Fitting a nanobody to a helical face of AGAP007173-PA

This site on AGAP007173-PA, from Cellia, poses a mixed chemical problem. Its helices present leucines right beside lysines, arginines, carboxylates and amides, so a binder has to cover nonpolar surface without stranding polar groups away from water. All structures and effects described here come from computational assessment of the interface, with no experimental measurement.

The target sequence, which may be a single domain of the protein, is: MERISVQDHRAVYERLCKDYLNLKLLAQNACHGPERLERCKQSVRQDIHSCRKLSRITQFEQLVALMEQRNLVSLLKPDLIERFVLALDTKEVGGALTSYRNVLRSHYEPVRRFYLEDLRHRDRRTLLEKEVERIKLQESTEPPAVTPRPPTATTNAKRDAYLRQREGIYSLLQLEIGKSWKVFGRFLNVPAGELDEIEERNRQDLKTRIYETLEWAEMQYDDAALDQYVGVLLKALESSRRKDLKRKIETMLQR

The starting nanobody is: EVQLVESGGGVVQPGGSLRLSCAASGFTFDDDYMYWYRQAAGIERELIASISSDGITNYVDSVKGRFTISRDNSENTMYLQMNSLRAEDTGLYYCASLDFPGPGGRFRLYLYWGQGTLVTVSS

Folding the sequences together gives this model.
């Protein structure tokens, strides 16, 4: 049996890049109208962990962009697209996804290597456009016309303290975690593959690497469960030999 | 310079047929996905058919069985054969191609677009 050459692996990777873009386009086209968009949002609500961010999404492209920004979906991670296949009941996207997965599975390691290389050496125009879109998603605010939901019957003081101090905690950790951010990220239960991708996306920006690590870990928790996340965060700092930062954050949370 | 030029639009009665053409230049036509979109008045453009570089096609339900997308890589031309036309098929028809600049590829979806060709189905 003949081995696949390096040129054949690159050709597979380049075809998968086109297939991934086509897969997104087919899903986008199947998601027409606000009713279908809401089904898609509902299908991934557990993965995004923010009703505020979901409520601001008015187009399917924005939903996928948010998922890609959070590394929930990518060329290497097509699986959440299956949620859209089910929500939209679309055989064509389903068939395309199945074919895509089979090729990716068969060539995963060389494809992953080329993917990470491309993240490092992306076209400058593409990088600028990705940064503009990320900024637009970060700057989005909830429309004032959104009907308020009734407050929960139980107040969670720890969650509320965290929410008040969140920007300060993020700023502190972005400045102070330092070069050991991947070890810290592992103690936050961020998979090694996610940390590798965060690193490649942000090679020259340690503060953004730390920011994205924190946000990835936080998004695993519903807003109602952020007190549990605070526990995980403090434990991760202790495990990283940063009891100094744990104490600072505990002081901030008592304010 | 990527250029996509549609032709073959016109006025036709319900049940009639038209064949649209999309002449492409300025990129490697035979390596890329090609698409047909249509736009009715006051509506967003919708994808109606796609064809891969090796001829694998997809259609939306509203045109399945009536429309056939094809490509001739030697002539850098894509076609849409439209049969059994209905009034709701009226609109501007656009061809499109993925903007894929080669190694170092984009992870954000961009399309090159033609100018459009008008199809009117009326009695």
């Amino acid at each position: 049996m003949e081995r696949i050459s390096v040129q054949d692996h690159r050709a597979v990777y380049e075809r998968l890049c086109k297939d991934y873009l086509n897969l997104k386009l087919l899903a986008q086209n199947a998601c027409h109208g606000p009713e279908r968009l809401e089904r898609c949002k509902q299908s991934v609500r557990q993965d995004i962990h923010s009703c505020r961010k979901l409520s601001r999404i008015t187009q399917f492209e924005q939903l996928v962009a948010l998922m890609e920004q959070r590394n929930l979906v990518s060329l290497l991670k097509p699986d959440l697209i299956e949620r859209f296949v089910l929500a939209l009941d679309t055989k064509e996207v389903g068939g395309a996804l199945t074919s895509y997965r089979n090729v990716l599975r068969s060539h995963y390691e060389p494809v992953r290597r080329f993917y990470l290389e491309d993240l490092r050496h992306r076209d400058r125009r593409t990088l600028l456009e990705k940064e503009v879109e990320r900024i637009k998603l970060q700057e989005s605010t909830e429309p004032p016309a959104v009907t308020p939901r009734p407050p929960t019957a139980t107040t969670n003081a720890k969650r509320d303290a965290y929410l008040r101090q969140r920007e300060g905690i993020y700023s502190l950790l972005q400045l102070e975690i330092g070069k050991s951010w991947k070890v810290f990220g592992r103690f936050l239960n961020v998979p090694a593959g996610e940390l590798d991708e965060i690193e490649e996306r942000n090679r020259q920006d340690l503060k953004t690497r730390i920011y994205e690590t924190l946000e990835w870990a936080e998004m695993q928790y519903d807003d109602a469960a952020l007190d549990q996340y605070v526990g995980v965060l403090l434990k991760a700092l202790e495990s990283s030999r940063r009891k100094d930062l744990k104490r600072k954050i505990e002081t901030m949370l008592q304010r | 310079e990527v250029q996509l030029v549609e032709s073959g639009g016109g006025v036709v009665q319900p049940g009639g047929s038209l064949r649209l053409s999309c002449a492409a230049s300025g990129f490697t036509f035979d390596d890329d996905y090609m698409y047909w979109y249509r736009q009715a008045a006051g509506i967003e453009r919708e994808l109606i058919a796609s064809i891969s570089s090796d001829g694998i096609t997809n259609y939306v339900d509203s045109v399945k069985g009536r429309f056939t997308i094809s490509r001739d890589n030697s002539e850098n031309t894509m076609y849409l054969q439209m049969n059994s036309l209905r009034a709701e098929d009226t609109g501007l028809y656009y061809c499109a191609s993925l903007d894929f600049p080669g190694p170092g590829g984009r992870f954000r979806l961009y399309l090159y677009w033609g100018q459009g060709t008008l199809v009117t189905v009326s009695s």

At the start, the binder's CDR1 lies against target K18, D19, N22 and L25, with binder D31 and D32 both engaging target K18. CDR2 reaches target R15, framework residue L47 meets target L25 and N29, and CDR3 covers the area around target L21. Each variant is made from, and compared with, the best design so far, which I call the working design. Substitutions always refer to the binder.

The first variant is Y33S, in CDR1, where the tyrosine rests against target K18 and N22 and hydrogen-bonds to D19. Predicted affinity is far lower. The complex cannot be modelled with confidence, plausibly because serine is too short to supply either the ring's surface or its distant hydroxyl.

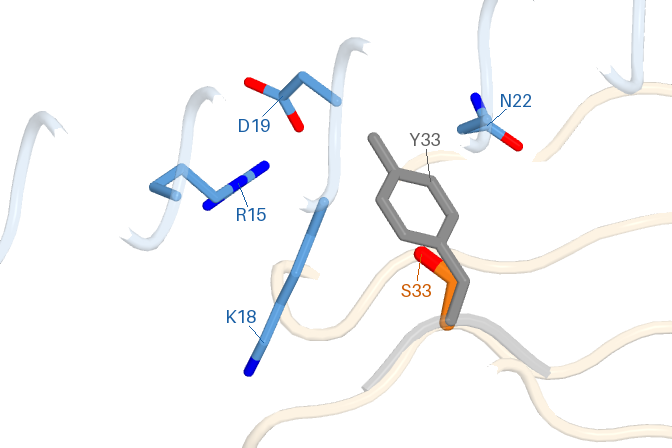
Y33S laid onto the earlier pose, with the old side chain in gray, the new one in orange, and target R15, K18, D19 and N22 in blue. Only one of the repeated predictions is pictured each time, with dashes for its possible hydrogen bonds; only those that persist from model to model count as bonds in the text.

Y35H+S53D+F107Y changes all three CDRs. Binder Y35 hydrogen-bonds to target N22 and touches L25, binder S53 has no steady partner, and binder F107 contacts target Y115 and L119 while its backbone bonds to K24. The result is much lower predicted affinity, with no reliable pose. Histidine may fall short of target N22, but the three effects cannot be separated.

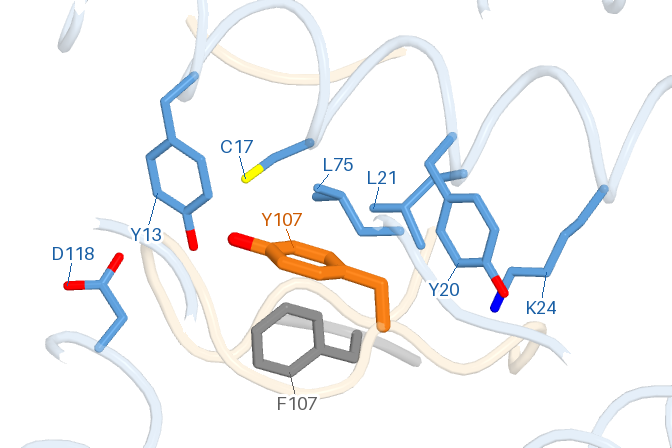
F107Y, with target residues including Y20, L21, K24 and D118.

F100I+P103R+L109A stays within CDR3. The phenylalanine lies on target C17 and K18, the proline grazes R10 and D118, and the leucine covers L21 and L25. Predicted affinity falls steeply, and no convincing placement emerges. Shrinking two hydrophobic contacts at once is a possible cause, as is losing the proline's rigidity.

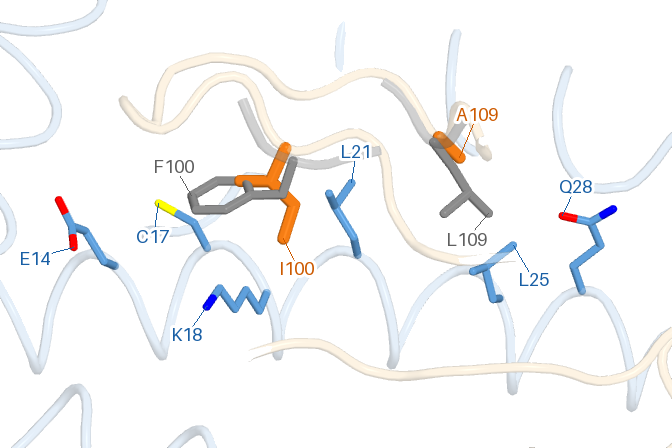
L109A and F100I near target C17, K18, L21 and L25.

Y33F keeps the ring that lies against target K18 and N22 and removes only the hydroxyl, the natural partner for target D19. Predicted affinity is far lower, and the pose becomes uncertain. Together with Y33S, this suggests that the site needs a hydroxyl held out at the length of a tyrosine.

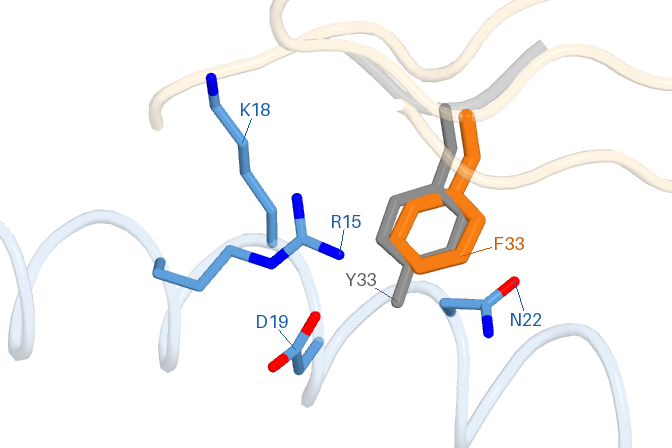
Y33F beside target R15, K18, D19 and N22.

P103H replaces the CDR3 proline that brushes target R10 and D118. Predicted affinity is essentially unchanged, so the proline stays. The histidine settles against target D118 in a shifted pose, a closer contact that brings no evident net benefit.

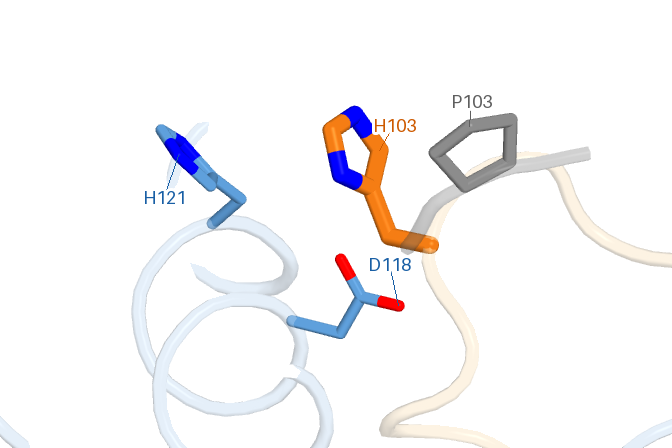
P103H with target D118 and H121, the old binder laid onto the new pose.

D54R+R106S+L109D alters three charges. Binder D54, in CDR2, forms a salt bridge with target R15, while in CDR3 R106 skims target L21 and binder L109 sits on target L21 and L25. A large drop in predicted affinity follows, without a trustworthy pose. An arginine facing an arginine and a carboxylate facing leucines are both plausible liabilities, though neither is tested alone.

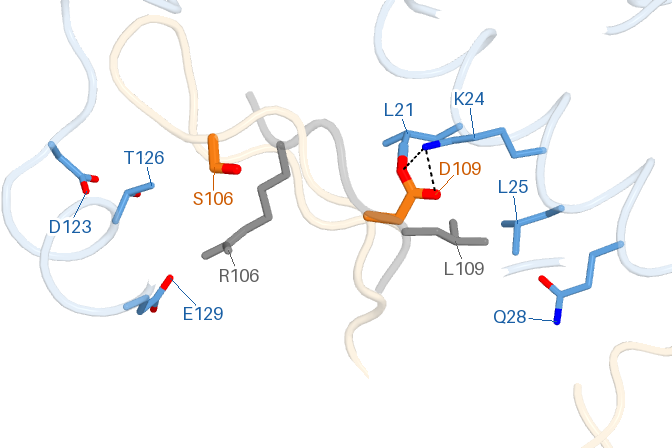
L109D and R106S, with target residues including L21, K24, L25 and Q28.

S50F puts a large ring in CDR2, where the serine only just reaches target L26. Predicted affinity is much lower. There is no dependable structure to explain why, but this position may simply lack the room.

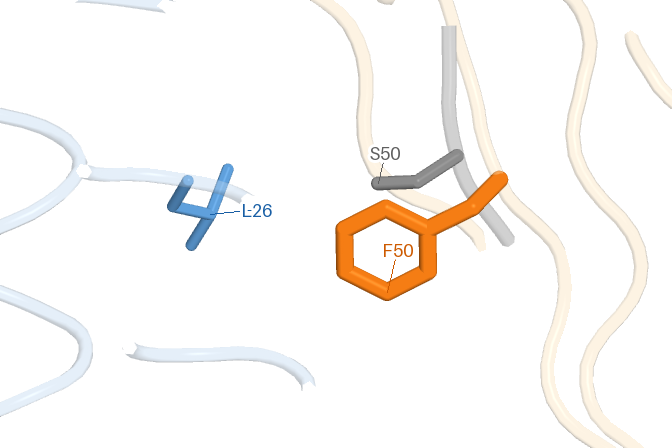
S50F next to target L26.

G104M+L109I+Y110R changes three CDR3 residues. The glycine lightly touches target D118 and R122, the leucine contacts L21 and L25, and the tyrosine grazes E129. Predicted affinity is higher, and this becomes the working design. In a shifted pose, binder M104 leans on target R122, binder I109 fits against target K24 and L25, and binder R110 has no steady partner. Nonpolar contact with the aliphatic stems of arginine and lysine could explain the gain, but no single substitution can be credited.

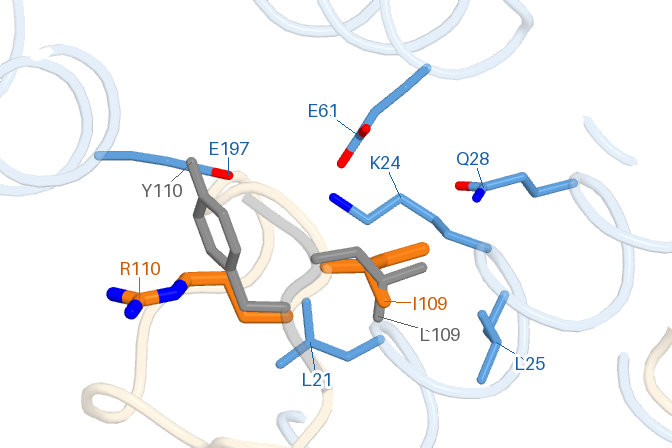
L109I and Y110R with target residues including L21, K24 and L25, the old binder laid onto the new pose.

I109A trims the new isoleucine that contacts target K24 and L25. This lowers predicted affinity. The pose shifts and alanine meets target L21 instead, suggesting that a methyl group cannot fill the space of a larger aliphatic side chain.

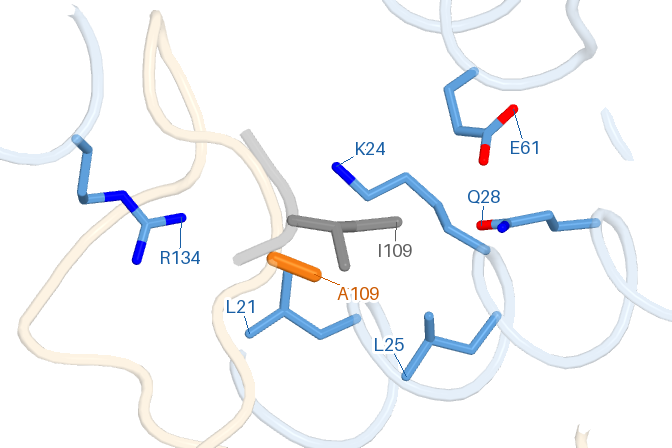
I109A near target L21, K24, L25 and Q28.

Y35F+L98R+F100S changes the CDR1 tyrosine bonded to target N22, the CDR3 leucine on target L21, and the phenylalanine on target C17 and K18. Predicted affinity comes out far lower, and the binder finds no well-defined position. The lost hydroxyl, a charge against leucine and the missing ring could each contribute.

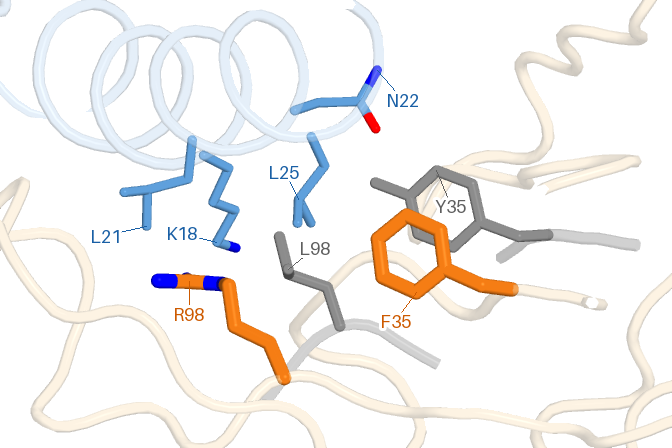
Y35F and L98R with target K18, L21, N22 and L25.

L98D changes only the leucine resting on target L21. Predicted affinity is again far lower, with no credible pose. The likely cost is stripping water from a carboxylate beside a nonpolar side chain, on top of losing the leucine's bulk.

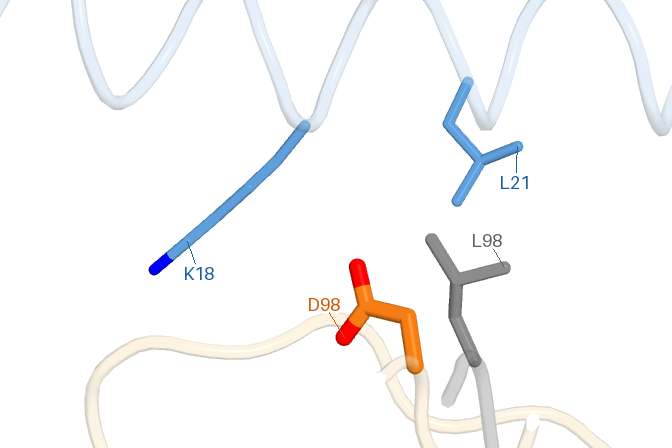
L98D beside target K18 and L21.

I109H swaps the isoleucine on target K24 and L25 for a polar ring. The variant has much lower predicted affinity. Yet histidine contacts target L21 and L25 and hydrogen-bonds to Q28, and binder F100 gains a contact with target E14. These contacts do not explain the loss, although imidazole may be costly to bury among leucines.

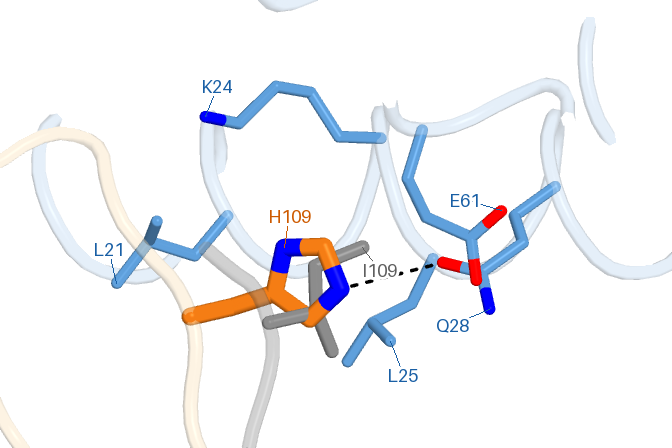
I109H near target L21, K24, L25 and Q28.

Y33E+P103Y+M104D replaces the tyrosine that engages target K18, D19 and N22, the proline that brushes R10, Y13 and D118, and the methionine on R122. Predicted affinity drops sharply, and the binder docks differently. Its Y103 contacts target Y115 and hydrogen-bonds to R120 and E215, and its D104 bonds to target Y115, but its E33 hardly reaches target K18. The new bonds belong to another arrangement and apparently do not make up for what is lost.

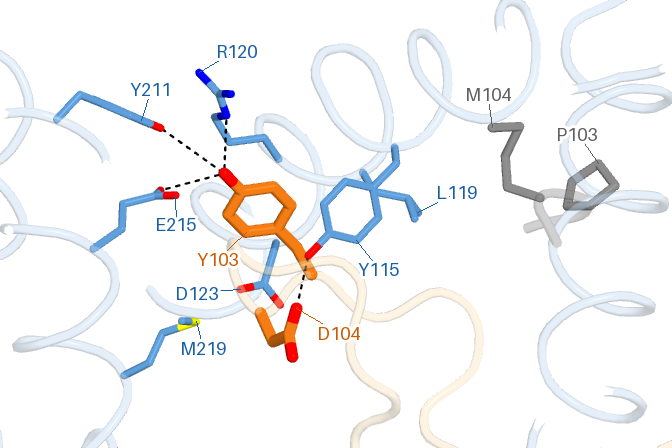
P103Y and M104D with target residues including Y115, R120 and E215, the old binder laid onto the new pose.

F100I+R106G+I109A shrinks three CDR3 side chains: the ring on target C17 and K18, the arginine grazing R122, and the isoleucine on K24 and L25. Predicted affinity is lower. Binder I100 keeps only target K18, the glycine has no steady contact, and the alanine just skims target L21. Thinner packing is a reasonable reading, but I109A is unfavorable by itself, so the share of the other two is unclear.

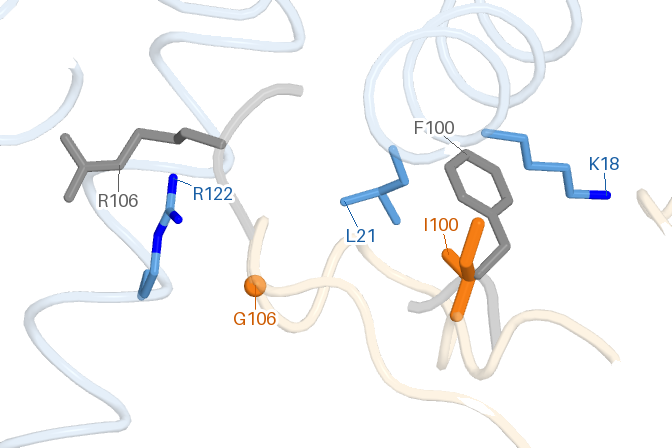
R106G and F100I with target K18, L21 and R122, the old binder laid onto the new pose.

F107P replaces a CDR3 ring that now lies against target R122, at a position whose backbone hydrogen-bonds to target K24. Predicted affinity rises, and the substitution joins the working design. Proline keeps the backbone bond and gives up the ring's contact, while binder M104 gains one with target D118. Its restricted backbone may hold the loop in a shape that suits the site.

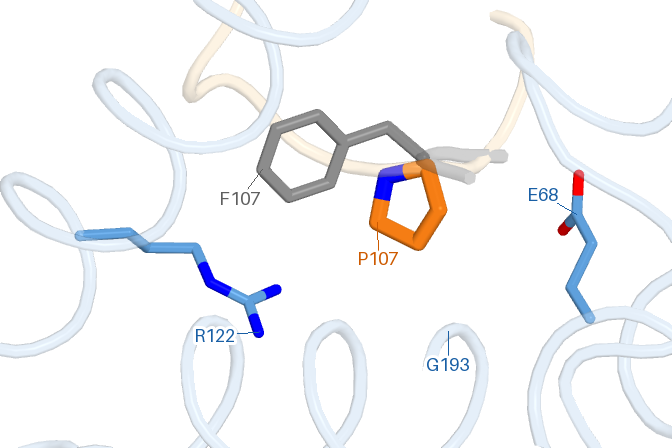
F107P with target E68, R122 and G193.

L98A shortens the leucine on target L21 without adding charge. Predicted affinity is far lower. Alanine still touches target L21, but the pose shifts: binder M104 trades target D118 for R122, binder I109 picks up target L21, and binder K64 forms a salt bridge with target E92. Taken with the charged replacements, this suggests that position 98 needs size as well as nonpolar character.

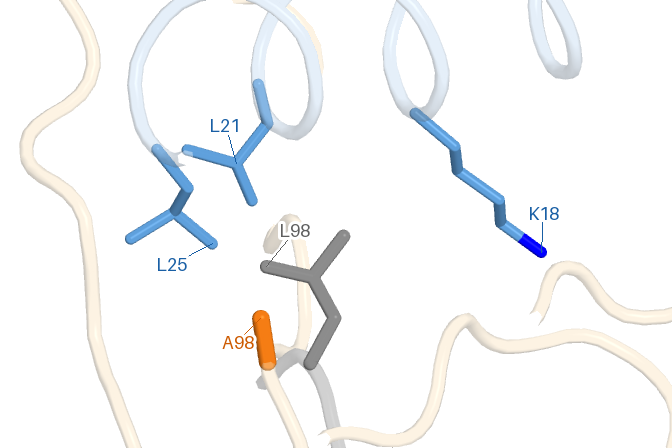
L98A beside target K18, L21 and L25.

F100L+G102Y+M104G redistributes bulk along CDR3. In the working design the phenylalanine spans target C17, K18 and L21, the glycine has no steady contact, and the methionine lies on target D118 and H121. Predicted affinity goes down. In a shifted pose, the leucine retains only target K18, and binder G104 merely grazes the target. Binder Y102 lies against and hydrogen-bonds to target R125, binder P101 meets target L21, and binder K64 pairs with target E92. These additions seem not to repay the lost packing, though the substitutions are not tested separately.

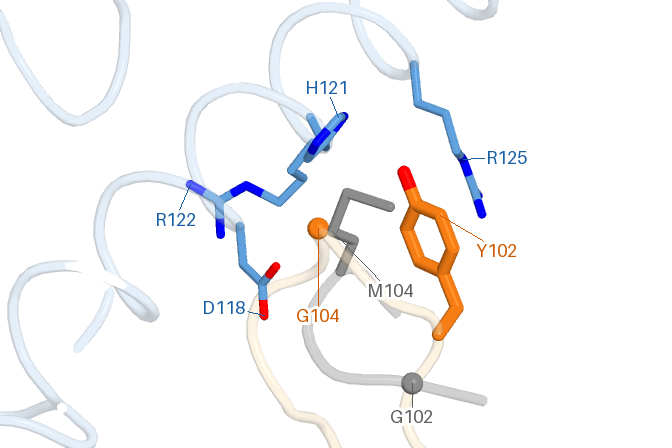
M104G and G102Y with target D118, H121, R122 and R125.

The best design overall is the start plus G104M+F107P+L109I+Y110R. Its predicted affinity is far higher than that of the starting nanobody, and its interface is modelled with moderate confidence.

Its sequence is: EVQLVESGGGVVQPGGSLRLSCAASGFTFDDDYMYWYRQAAGIERELIASISSDGITNYVDSVKGRFTISRDNSENTMYLQMNSLRAEDTGLYYCASLDFPGPMGRPRIRLYWGQGTLVTVSS

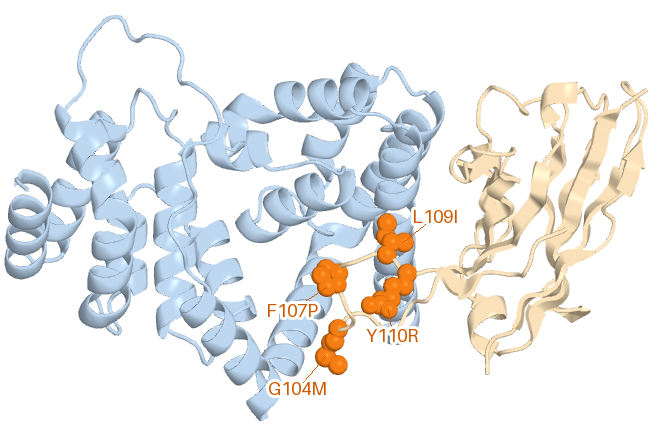
The final complex, with the target in pale blue, the binder in pale orange, and side chains that differ from the start as orange spheres.

The predictions favor a binder with well-placed polar groups beside a hydrophobic CDR3. On the polar side, the clearest preference is tyrosine at position 33, with its ring on target K18 and N22 and a hydrogen bond to D19. The best model also keeps binder Y35 bonded to target N22, and binder D32 and D54 paired with target K18 and R15 respectively, although none of those three is tested alone.

In CDR3, the predictions favor leucine at 98 against target L21 and a large aliphatic residue at 109 against target L25. Proline is preferred to phenylalanine at 107, where the backbone bonds to target K24. Phenylalanine at 100, across target C17, K18 and L21, and methionine at 104, on target D118 and H121, also look useful, but that evidence comes from combined substitutions.

They disfavor removing the ring or hydroxyl at binder position 33, placing small, polar or charged side chains at 98 or 109, and putting a bulky ring at 50. They also argue against trading this packing for new hydrogen bonds or salt bridges, since several variants gain such contacts and still have lower predicted affinity.